The target is 2-amino-4-hydroxy-6-hydroxymethyldihydropteridine pyrophosphokinase from a Gammaproteobacteria bacterium.

Target sequence: MNQVYLGIGSNKNHPYFRINTVLKQINRIKTTSIIKRSSLYATKPLGPQAQPDFINSVIEIKTNLSPMELLYELQHLEKLHNRKKTKRWGPRSMDIDILIYNKLIMNTDKLVIPHPGLKYRDFVLLPLYEITSYGYEIPKYGKIMNLIKNL

Starting minibinder sequence: MSRVNKSTPLYKLDPELLKRFIQAEKDFEKKVGNVSDEEYDKFFLEFEEKIDKIYEEFEKENQ

Computed backbone of the complex, before any changes:
Amino acid sequence: MNQVYLGIGSNKNHPYFRINTVLKQINRIKTTSIIKRSSLYATKPLGPQAQPDFINSVIEIKTNLSPMELLYELQHLEKLHNRKKTKRWGPRSMDIDILIYNKLIMNTDKLVIPHPGLKYRDFVLLPLYEITSYGYEIPKYGKIMNLIKNL
Amino acid sequence: MSRVNKSTPLYKLDPELLKRFIQAEKDFEKKVGNVSDEEYDKFFLEFEEKIDKIYEEFEKENQ
Repeated sequence: MNQVYLGIGSNKNHPYFRINTVLKQINRIKTTSIIKRSSLYATKPLGPQAQPDFINSVIEIKTNLSPMELLYELQHLEKLHNRKKTKRWGPRSMDIDILIYNKLIMNTDKLVIPHPGLKYRDFVLLPLYEITSYGYEIPKYGKIMNLIKNL
Repeated sequence: MSRVNKSTPLYKLDPELLKRFIQAEKDFEKKVGNVSDEEYDKFFLEFEEKIDKIYEEFEKENQ
């Protein structure tokens, strides 16, 4: 079983309900189960007003899928949740990102692990820290609490 | 300015709206108990449309 952290984010309507739906769907992926989930975090938008908050969470899963097999499954879920292109108030999305896969360092045109957003994005680092607070070290990027100090 | 804050856990929905969403979810889960992947995707898209309709009806009732 591989230890994996996923980033989940959405600004769809009812994002709390829809994130819970996508978590149930992730837990249905073959050989895959959710081990931990962070609280939900809200990020207020910059720039043009009237955009909804983005809601973010990080989860820990166990899976026997390879990184590319897992990516395929997650992209399918993203497509299902993102079927409608445009709403009146700007684009709405459900995003599911592979953040960390075991100790793997991988950099291809299709998949970069650890996810580059881990260096600077508070909406990823804070939820990840919540569920890895035991001095967790991110492959390539080092101790998570050092990254958080630089936010 | 955009700032990240830990949100209140769980759903921030009217309890009656949440009850309707949960019922629609239960109905969807019954439909997809044993179906092909293609059928699952179809029923999920129908379920999402039903969630949107439930919300629209709820808003009209509470104007």

All structures and effects on binding described here come from computed models of the complex and their scoring, not from measurement.

## Step 1: Positions 47 and 52

The binder substitutions Phe47→Met and Asp52→Asn, both in helix 2, send computed binding far down. Met47 still lies against target Phe17. Neutral Asn52 trades salt bridges to target Arg18 and Lys84 for a hydrogen bond to His14 and contact with Trp89, while binder Phe21 and Glu25 lose touch with target Phe17. Lost charge pairing and looser packing may both contribute. The starting sequence remains the working design.

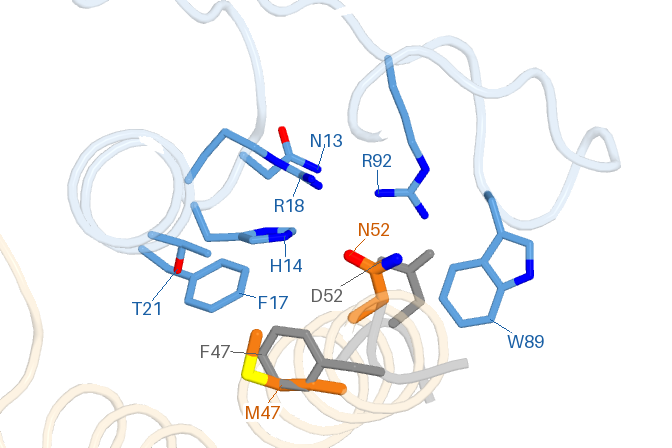
Phe47→Met and Asp52→Asn near target His14, Phe17, Arg18 and Trp89, with old side chains gray, new ones orange and target residues blue. Here and below, any dashes link polar atoms that lie close in one sampled model; the text counts only contacts that most of the models share.

## Step 2: Position 11

Tyr11→Ile, in the binder loop between strand 1 and helix 1, ranks worse and is dropped. Neither side chain touches the target consistently, so the contacts do not explain the result.

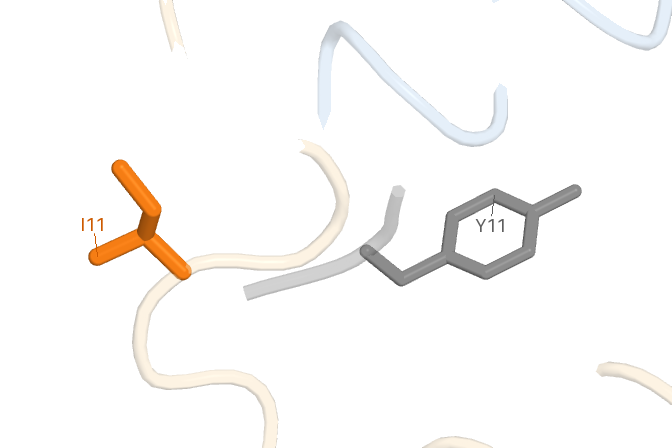
Tyr11→Ile, with the old binder laid onto the new pose and no target residue close enough to draw.

## Step 3: Positions 5 and 55

Together, Asn5→Gln and Tyr55→Asp are predicted to improve binding. In strand 1, either amide residue makes the same backbone hydrogen bond to target Ala42. In helix 2, Tyr55 only rests against target His14, whereas Asp55 keeps that contact and hydrogen-bonds to both Asn13 and His14. A compact hydrogen-bond acceptor plausibly suits this polar patch, though the two effects are not separated. Both substitutions enter the working design.

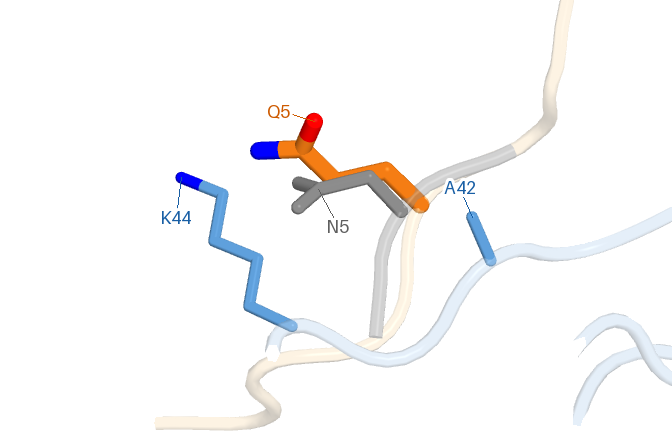
Asn5→Gln beside target Ala42 and Lys44.

## Step 4: Position 48

Glu48→Tyr leaves computed binding about the same. This helix 2 residue gives up its salt bridge to target Arg18, but the ring lies against Arg18 and His81 and hydrogen-bonds to the latter. Binder Phe44 also gains contact with target Gln25. The gains seem to offset the loss, and Glu48 stays.

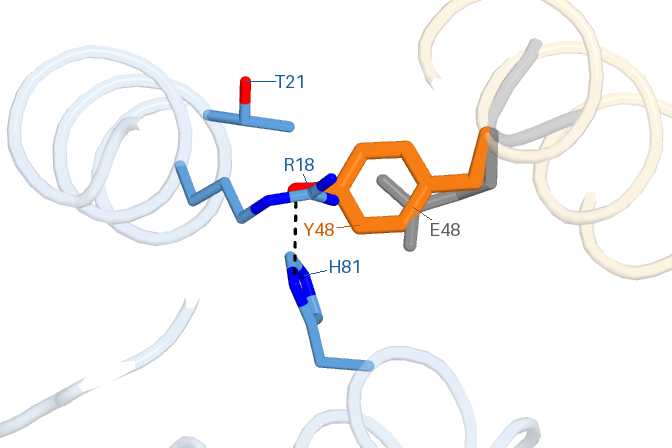
Glu48→Tyr with target Arg18, Thr21 and His81.

## Step 5: Position 25

With Glu25→Pro, the design ranks far worse. The glutamate in helix 1 touches target Phe17 and pairs with Lys24, while the variant cannot be placed reliably on the target. Proline removes the charge and lacks the backbone NH that a helix uses for hydrogen bonding, so it may also distort the binder. Glu25 is kept.

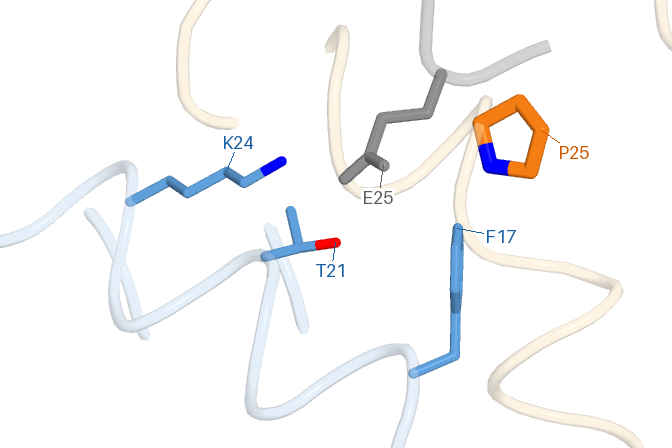
Glu25→Pro laid onto the earlier pose, near target Phe17, Thr21 and Lys24.

## Step 6: Position 55

Asp55→Phe gives much lower predicted affinity and is rejected. The ring still meets target His14 but cannot make the hydrogen bonds to Asn13 and His14, and binder Asp52 loses its salt bridge to target Arg18. Both aromatic residues seen here, tyrosine and phenylalanine, offer only packing, which suggests that the site prefers a short polar group.

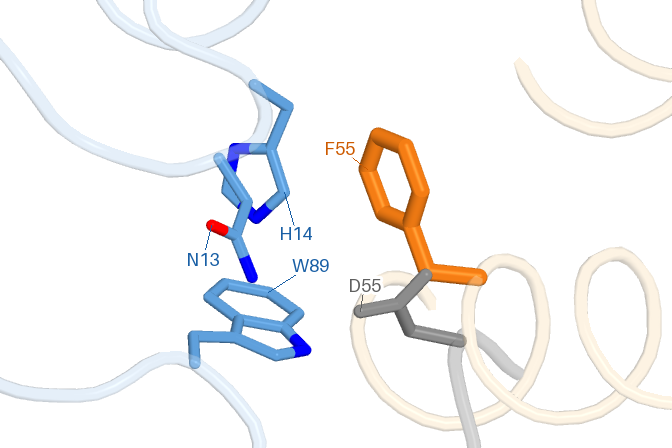
Asp55→Phe among target Asn13, His14 and Trp89.

## Step 7: Position 9

On making Pro9→Val, computed binding goes up. The loop proline sits against target Tyr16 and Leu40, which valine only grazes, so the benefit probably arises elsewhere. Binder Lys6 gains a salt bridge to target Glu130, and target Asn20 now hydrogen-bonds to the backbone of binder Leu10 and contacts binder Tyr11. In exchange, binder Ser2 leaves target Asp122, and binder Ser7 loses its hydrogen bond to target Tyr16. Removing proline's backbone constraint may let the loop settle more favorably. Val9 is carried forward.

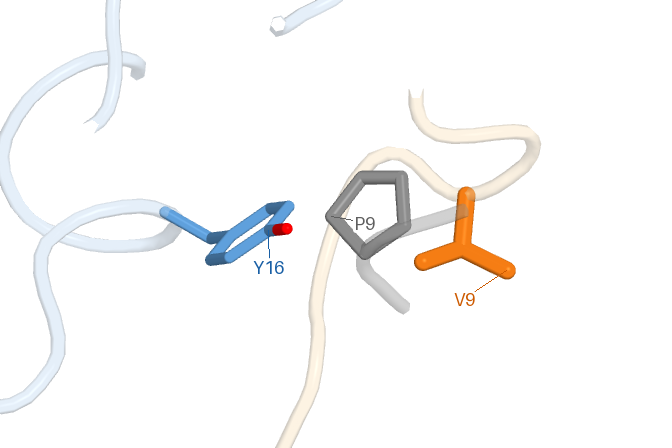
Pro9→Val near target Tyr16, with the old binder laid onto the new pose.

## Step 8: Position 13

The loop substitution Leu13→Met is superior by the score and joins the working design. Both side chains only brush target His14 and Phe17. Unbranched methionine is the more flexible, but no change in contacts accounts for the gain.

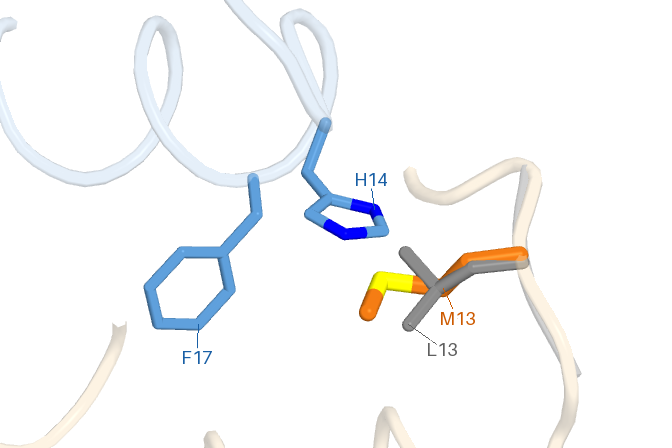
Leu13→Met beside target His14 and Phe17.

## Step 9: Position 6

Lys6→Pro is predicted to impair binding. In strand 1, lysine lies along target Ser39 and Tyr41 and pairs with Glu130; proline retains only Tyr41. Nearby, binder Arg3 loses target Lys44 and Leu46, and binder Val4 loses target Thr43. The long, positive side chain appears to help seat the whole segment, and it is retained.

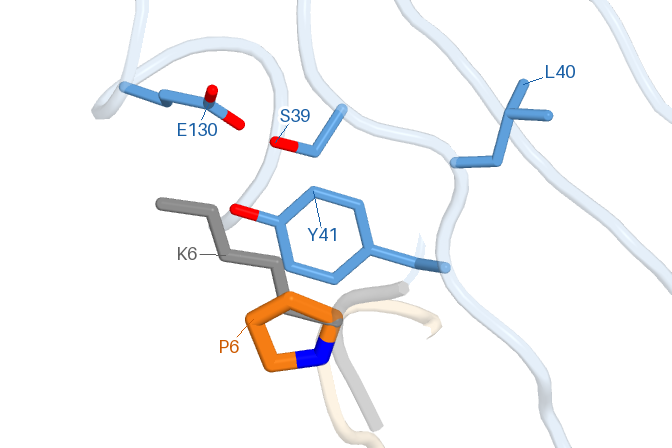
Lys6→Pro with target Ser39, Tyr41 and Glu130.

## Step 10: Position 21

After Phe21→Leu in helix 1, computed binding goes down sharply. Leucine reaches the same target residues, His14 and Phe17, but a branched side chain may match their rings less well than a flat one. Despite some new packing elsewhere, binder Arg3 loses target Lys44 and Leu46, and binder Lys6 loses target Glu130, hinting at a wider shift. Phe21 stays.

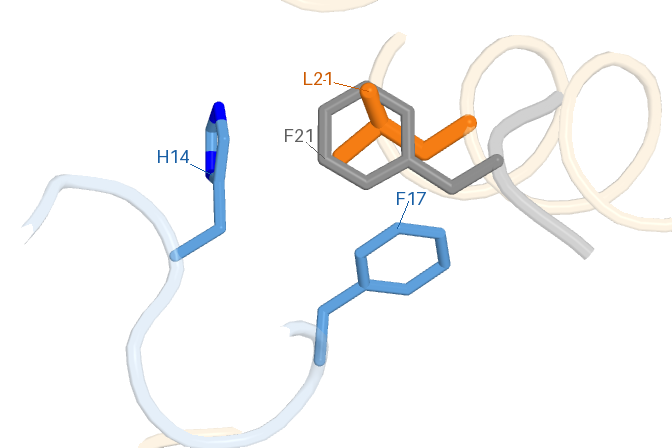
Phe21→Leu next to target His14 and Phe17.

## Step 11: Position 11

Tyr11→Pro is inferior by the score and is set aside. In the working design, tyrosine now rests on target Phe17 and Asn20, whereas proline merely skims Tyr16. The bonds from binder Leu10 to target Asn20 and from binder Lys6 to target Glu130 disappear. Since isoleucine also ranked worse before tyrosine had steady contacts, the ring may help shape the loop as well.

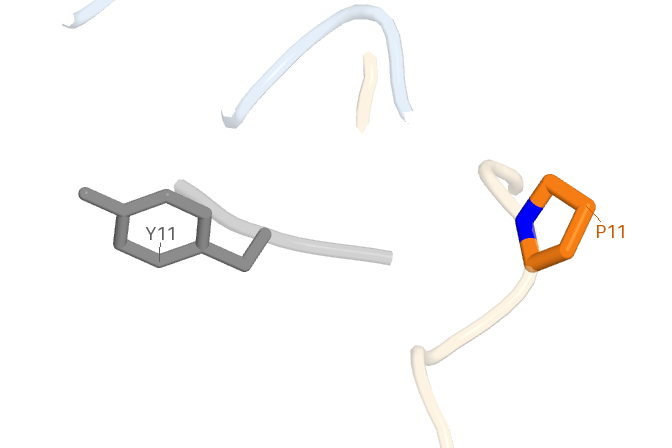
Tyr11→Pro, with the old binder laid onto the new pose and no target residue near enough to show.

## Step 12: Positions 5 and 10

Combining Gln5→Ser with Leu10→Gly lowers predicted affinity. Ser5 preserves the backbone pairing with target Ala42, but Gly10 loses the backbone hydrogen bond to target Asn20 and hardly reaches Tyr16. Binder Ser7 regains its hydrogen bond to target Tyr16, while contacts with target Leu126 and Glu130 lapse. Glycine may loosen the loop, although neither substitution is tested alone. Both are discarded.

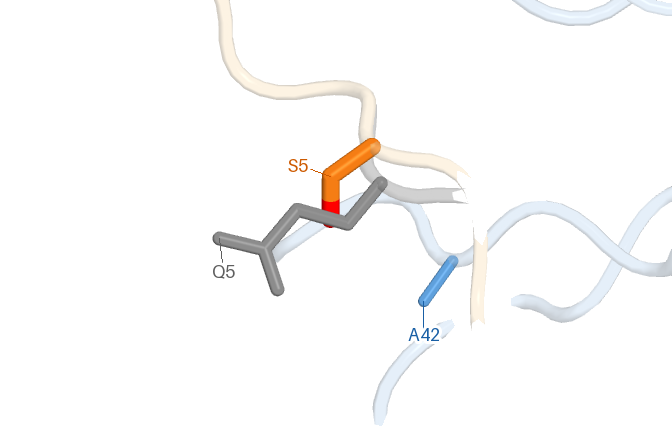
Gln5→Ser opposite target Ala42.

## Step 13: Position 6

Lys6→Ser ranks far worse. Like proline, serine keeps target Tyr41 but loses Ser39 and the salt bridge to Glu130. Neighboring binder residues again shed contacts, and a new salt bridge from binder Glu49 to target Lys84 does not compensate. Both replacements point to a need for lysine's reach and charge, though the contacts leave unclear why serine costs more. Lys6 remains.

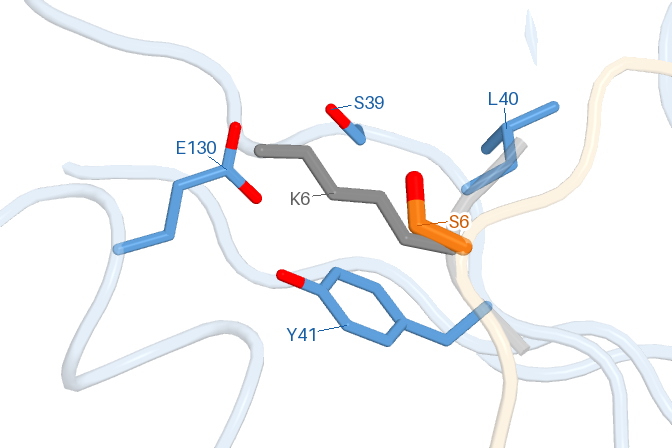
Lys6→Ser near target Ser39, Tyr41 and Glu130.

## Step 14: Position 44

Phe44→Asn is predicted to impair binding severely. From helix 2, the phenyl ring spans target Thr21, Gln25, Leu80 and His81; with asparagine, the model finds no dependable binding arrangement. A small polar amide probably cannot fill the space of this hydrophobic anchor. The working design keeps Phe44.

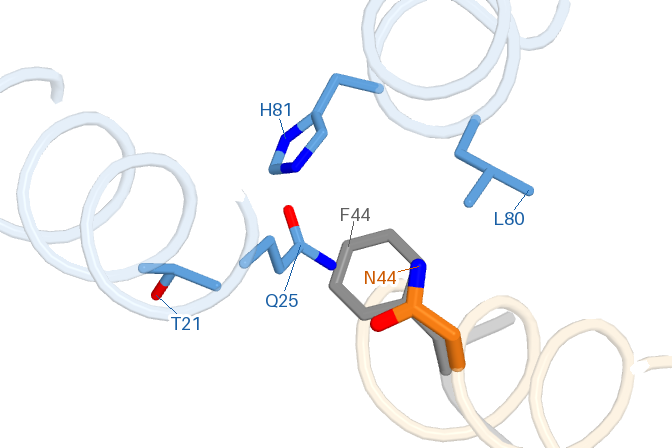
Phe44→Asn laid onto the earlier pose, among target Thr21, Gln25, Leu80 and His81.

## Step 15: Position 12

With Lys12→Leu, predicted affinity is lower, so lysine stays. In the loop it leans on target Tyr16, whereas leucine finds no lasting partner. Binder Lys6, Ser7 and Leu10 also lose their links to target Glu130, Tyr16 and Asn20, respectively. Lysine's long chain can lie across an aromatic ring, and that reach may matter more here than hydrophobicity.

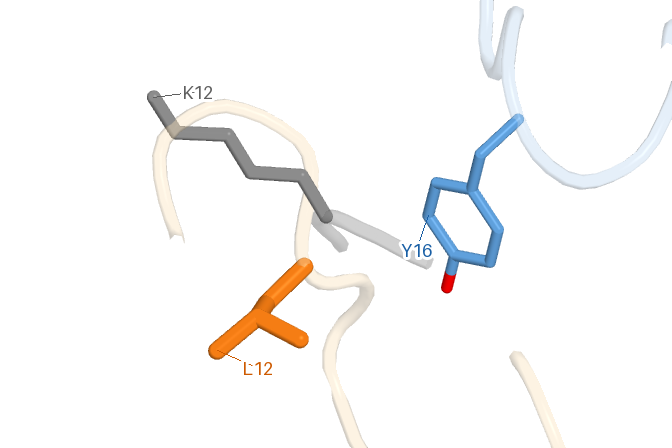
Lys12→Leu beside target Tyr16.

## Step 16: Position 48

The charge reversal Glu48→Arg ranks about level with the working design and is not adopted. Arginine replaces the salt bridge to target Arg18 with hydrogen bonds to the backbone of target Leu80 and Arg83. Binder Glu25 gains a hydrogen bond to target Thr21, while binder Asp52 and Asp55 lose bonds to target Arg18 and Asn13. Position 48 seems tolerant because each side chain tried finds its own partners.

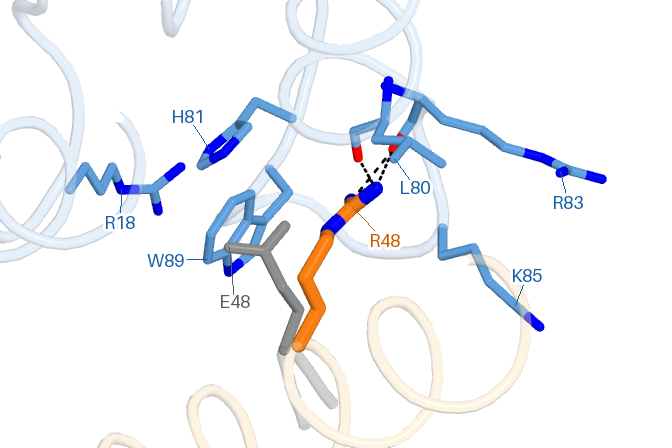
Glu48→Arg with target Arg18, Leu80, His81 and Arg83.

## Step 17: Position 9

Under the reversion Val9→Pro, computed binding goes down. Proline presses more closely on target Tyr16, but binder Lys6, Leu10 and Tyr11 lose their interactions with target Glu130, Asn20 and Phe17, respectively. This largely mirrors step 7 and supports the inference that position 9 acts through its neighbors. Val9 is retained.

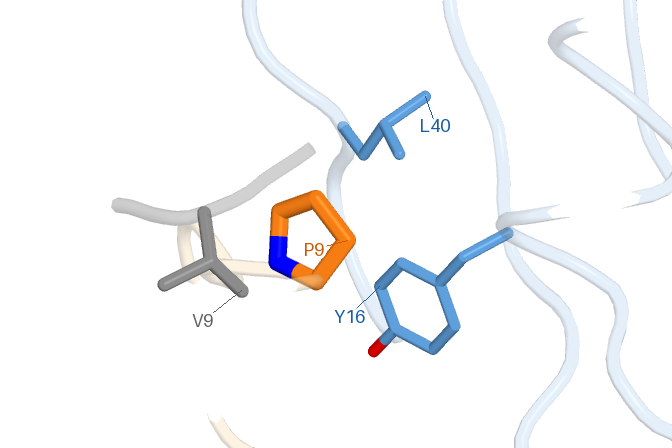
Val9→Pro near target Tyr16 and Leu40.

## Step 18: Positions 4 and 6

The strand 1 pair Val4→Tyr and Lys6→Pro is inferior by the score. Valine nestles among target Tyr41, Thr43, Asp122, Phe123 and Leu126, while tyrosine touches only Asp122, perhaps because it is too large for the pocket. Pro6 again loses target Ser39 and Glu130. Because Lys6→Pro ranks worse on its own, the cost of Tyr4 is uncertain. Neither is kept.

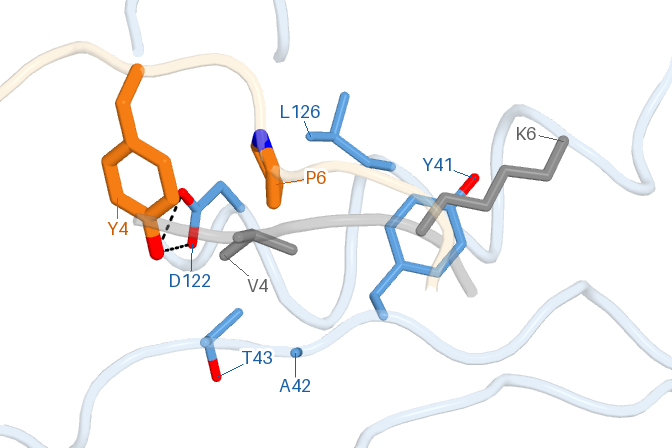
Val4→Tyr and Lys6→Pro near target Tyr41, Thr43, Asp122 and Leu126, with the old binder laid onto the new pose.

## Step 19: Position 7

Ser7→Lys, just after strand 1, makes predicted affinity far lower. The backbone hydrogen bond to target Leu40 survives, but lysine contacts Ala42 in place of serine's packing against Tyr16 and Leu40. Binder Leu10 and Tyr11 both lose target Asn20. A small residue probably lets the loop lie close to the target, and Ser7 stays.

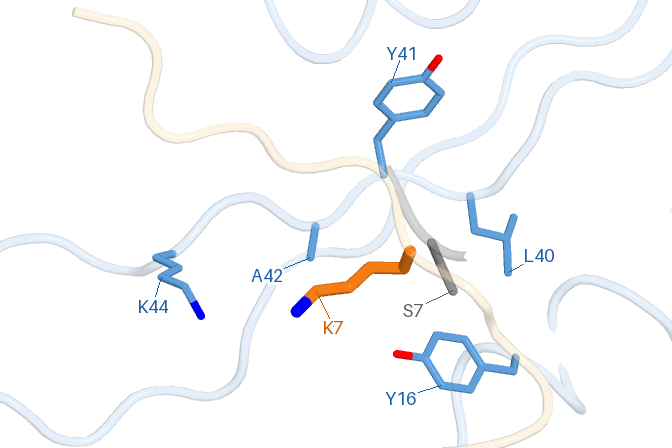
Ser7→Lys with target Tyr16, Leu40 and Ala42.

## The final design

The best design carries Asn5→Gln, Pro9→Val, Leu13→Met and Tyr55→Asp. It ranks far better than the start, and its interface is predicted with confidence.

Final sequence: MSRVQKSTVLYKMDPELLKRFIQAEKDFEKKVGNVSDEEYDKFFLEFEEKIDKIDEEFEKENQ

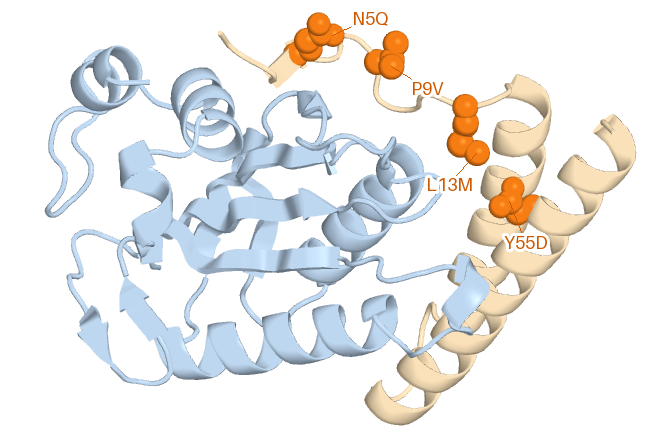
The final complex, with the target pale blue, the binder pale orange and side chains that differ from the start as orange spheres.

## What the target wants from a binder

The predictions favor an extended binder segment whose backbone pairs with target Leu40 and Ala42. Along it, compact Val4 fills a pocket, long and positive Lys6 reaches target Glu130, and small Ser7 leads into the loop. Within that loop they favor valine at 9, tyrosine at 11, lysine at 12 and methionine at 13, with the Leu10 backbone bonded to target Asn20.

On the binder helices, the models prefer aromatic rings at 21, against target His14 and Phe17, and at 44, against target Leu80 and His81. Acidic binder residues complete the surface: Glu25 and Glu29 pair with target Lys24, Asp52 pairs with target Arg18 and Lys85, and Asp55 hydrogen-bonds to target Asn13 and His14. Binder position 48 accepts glutamate, tyrosine or arginine.

The predictions argue against proline at binder positions 6, 9, 11 and 25, smaller side chains at 6, 21 and 44, a long one at 7, and phenylalanine at 55.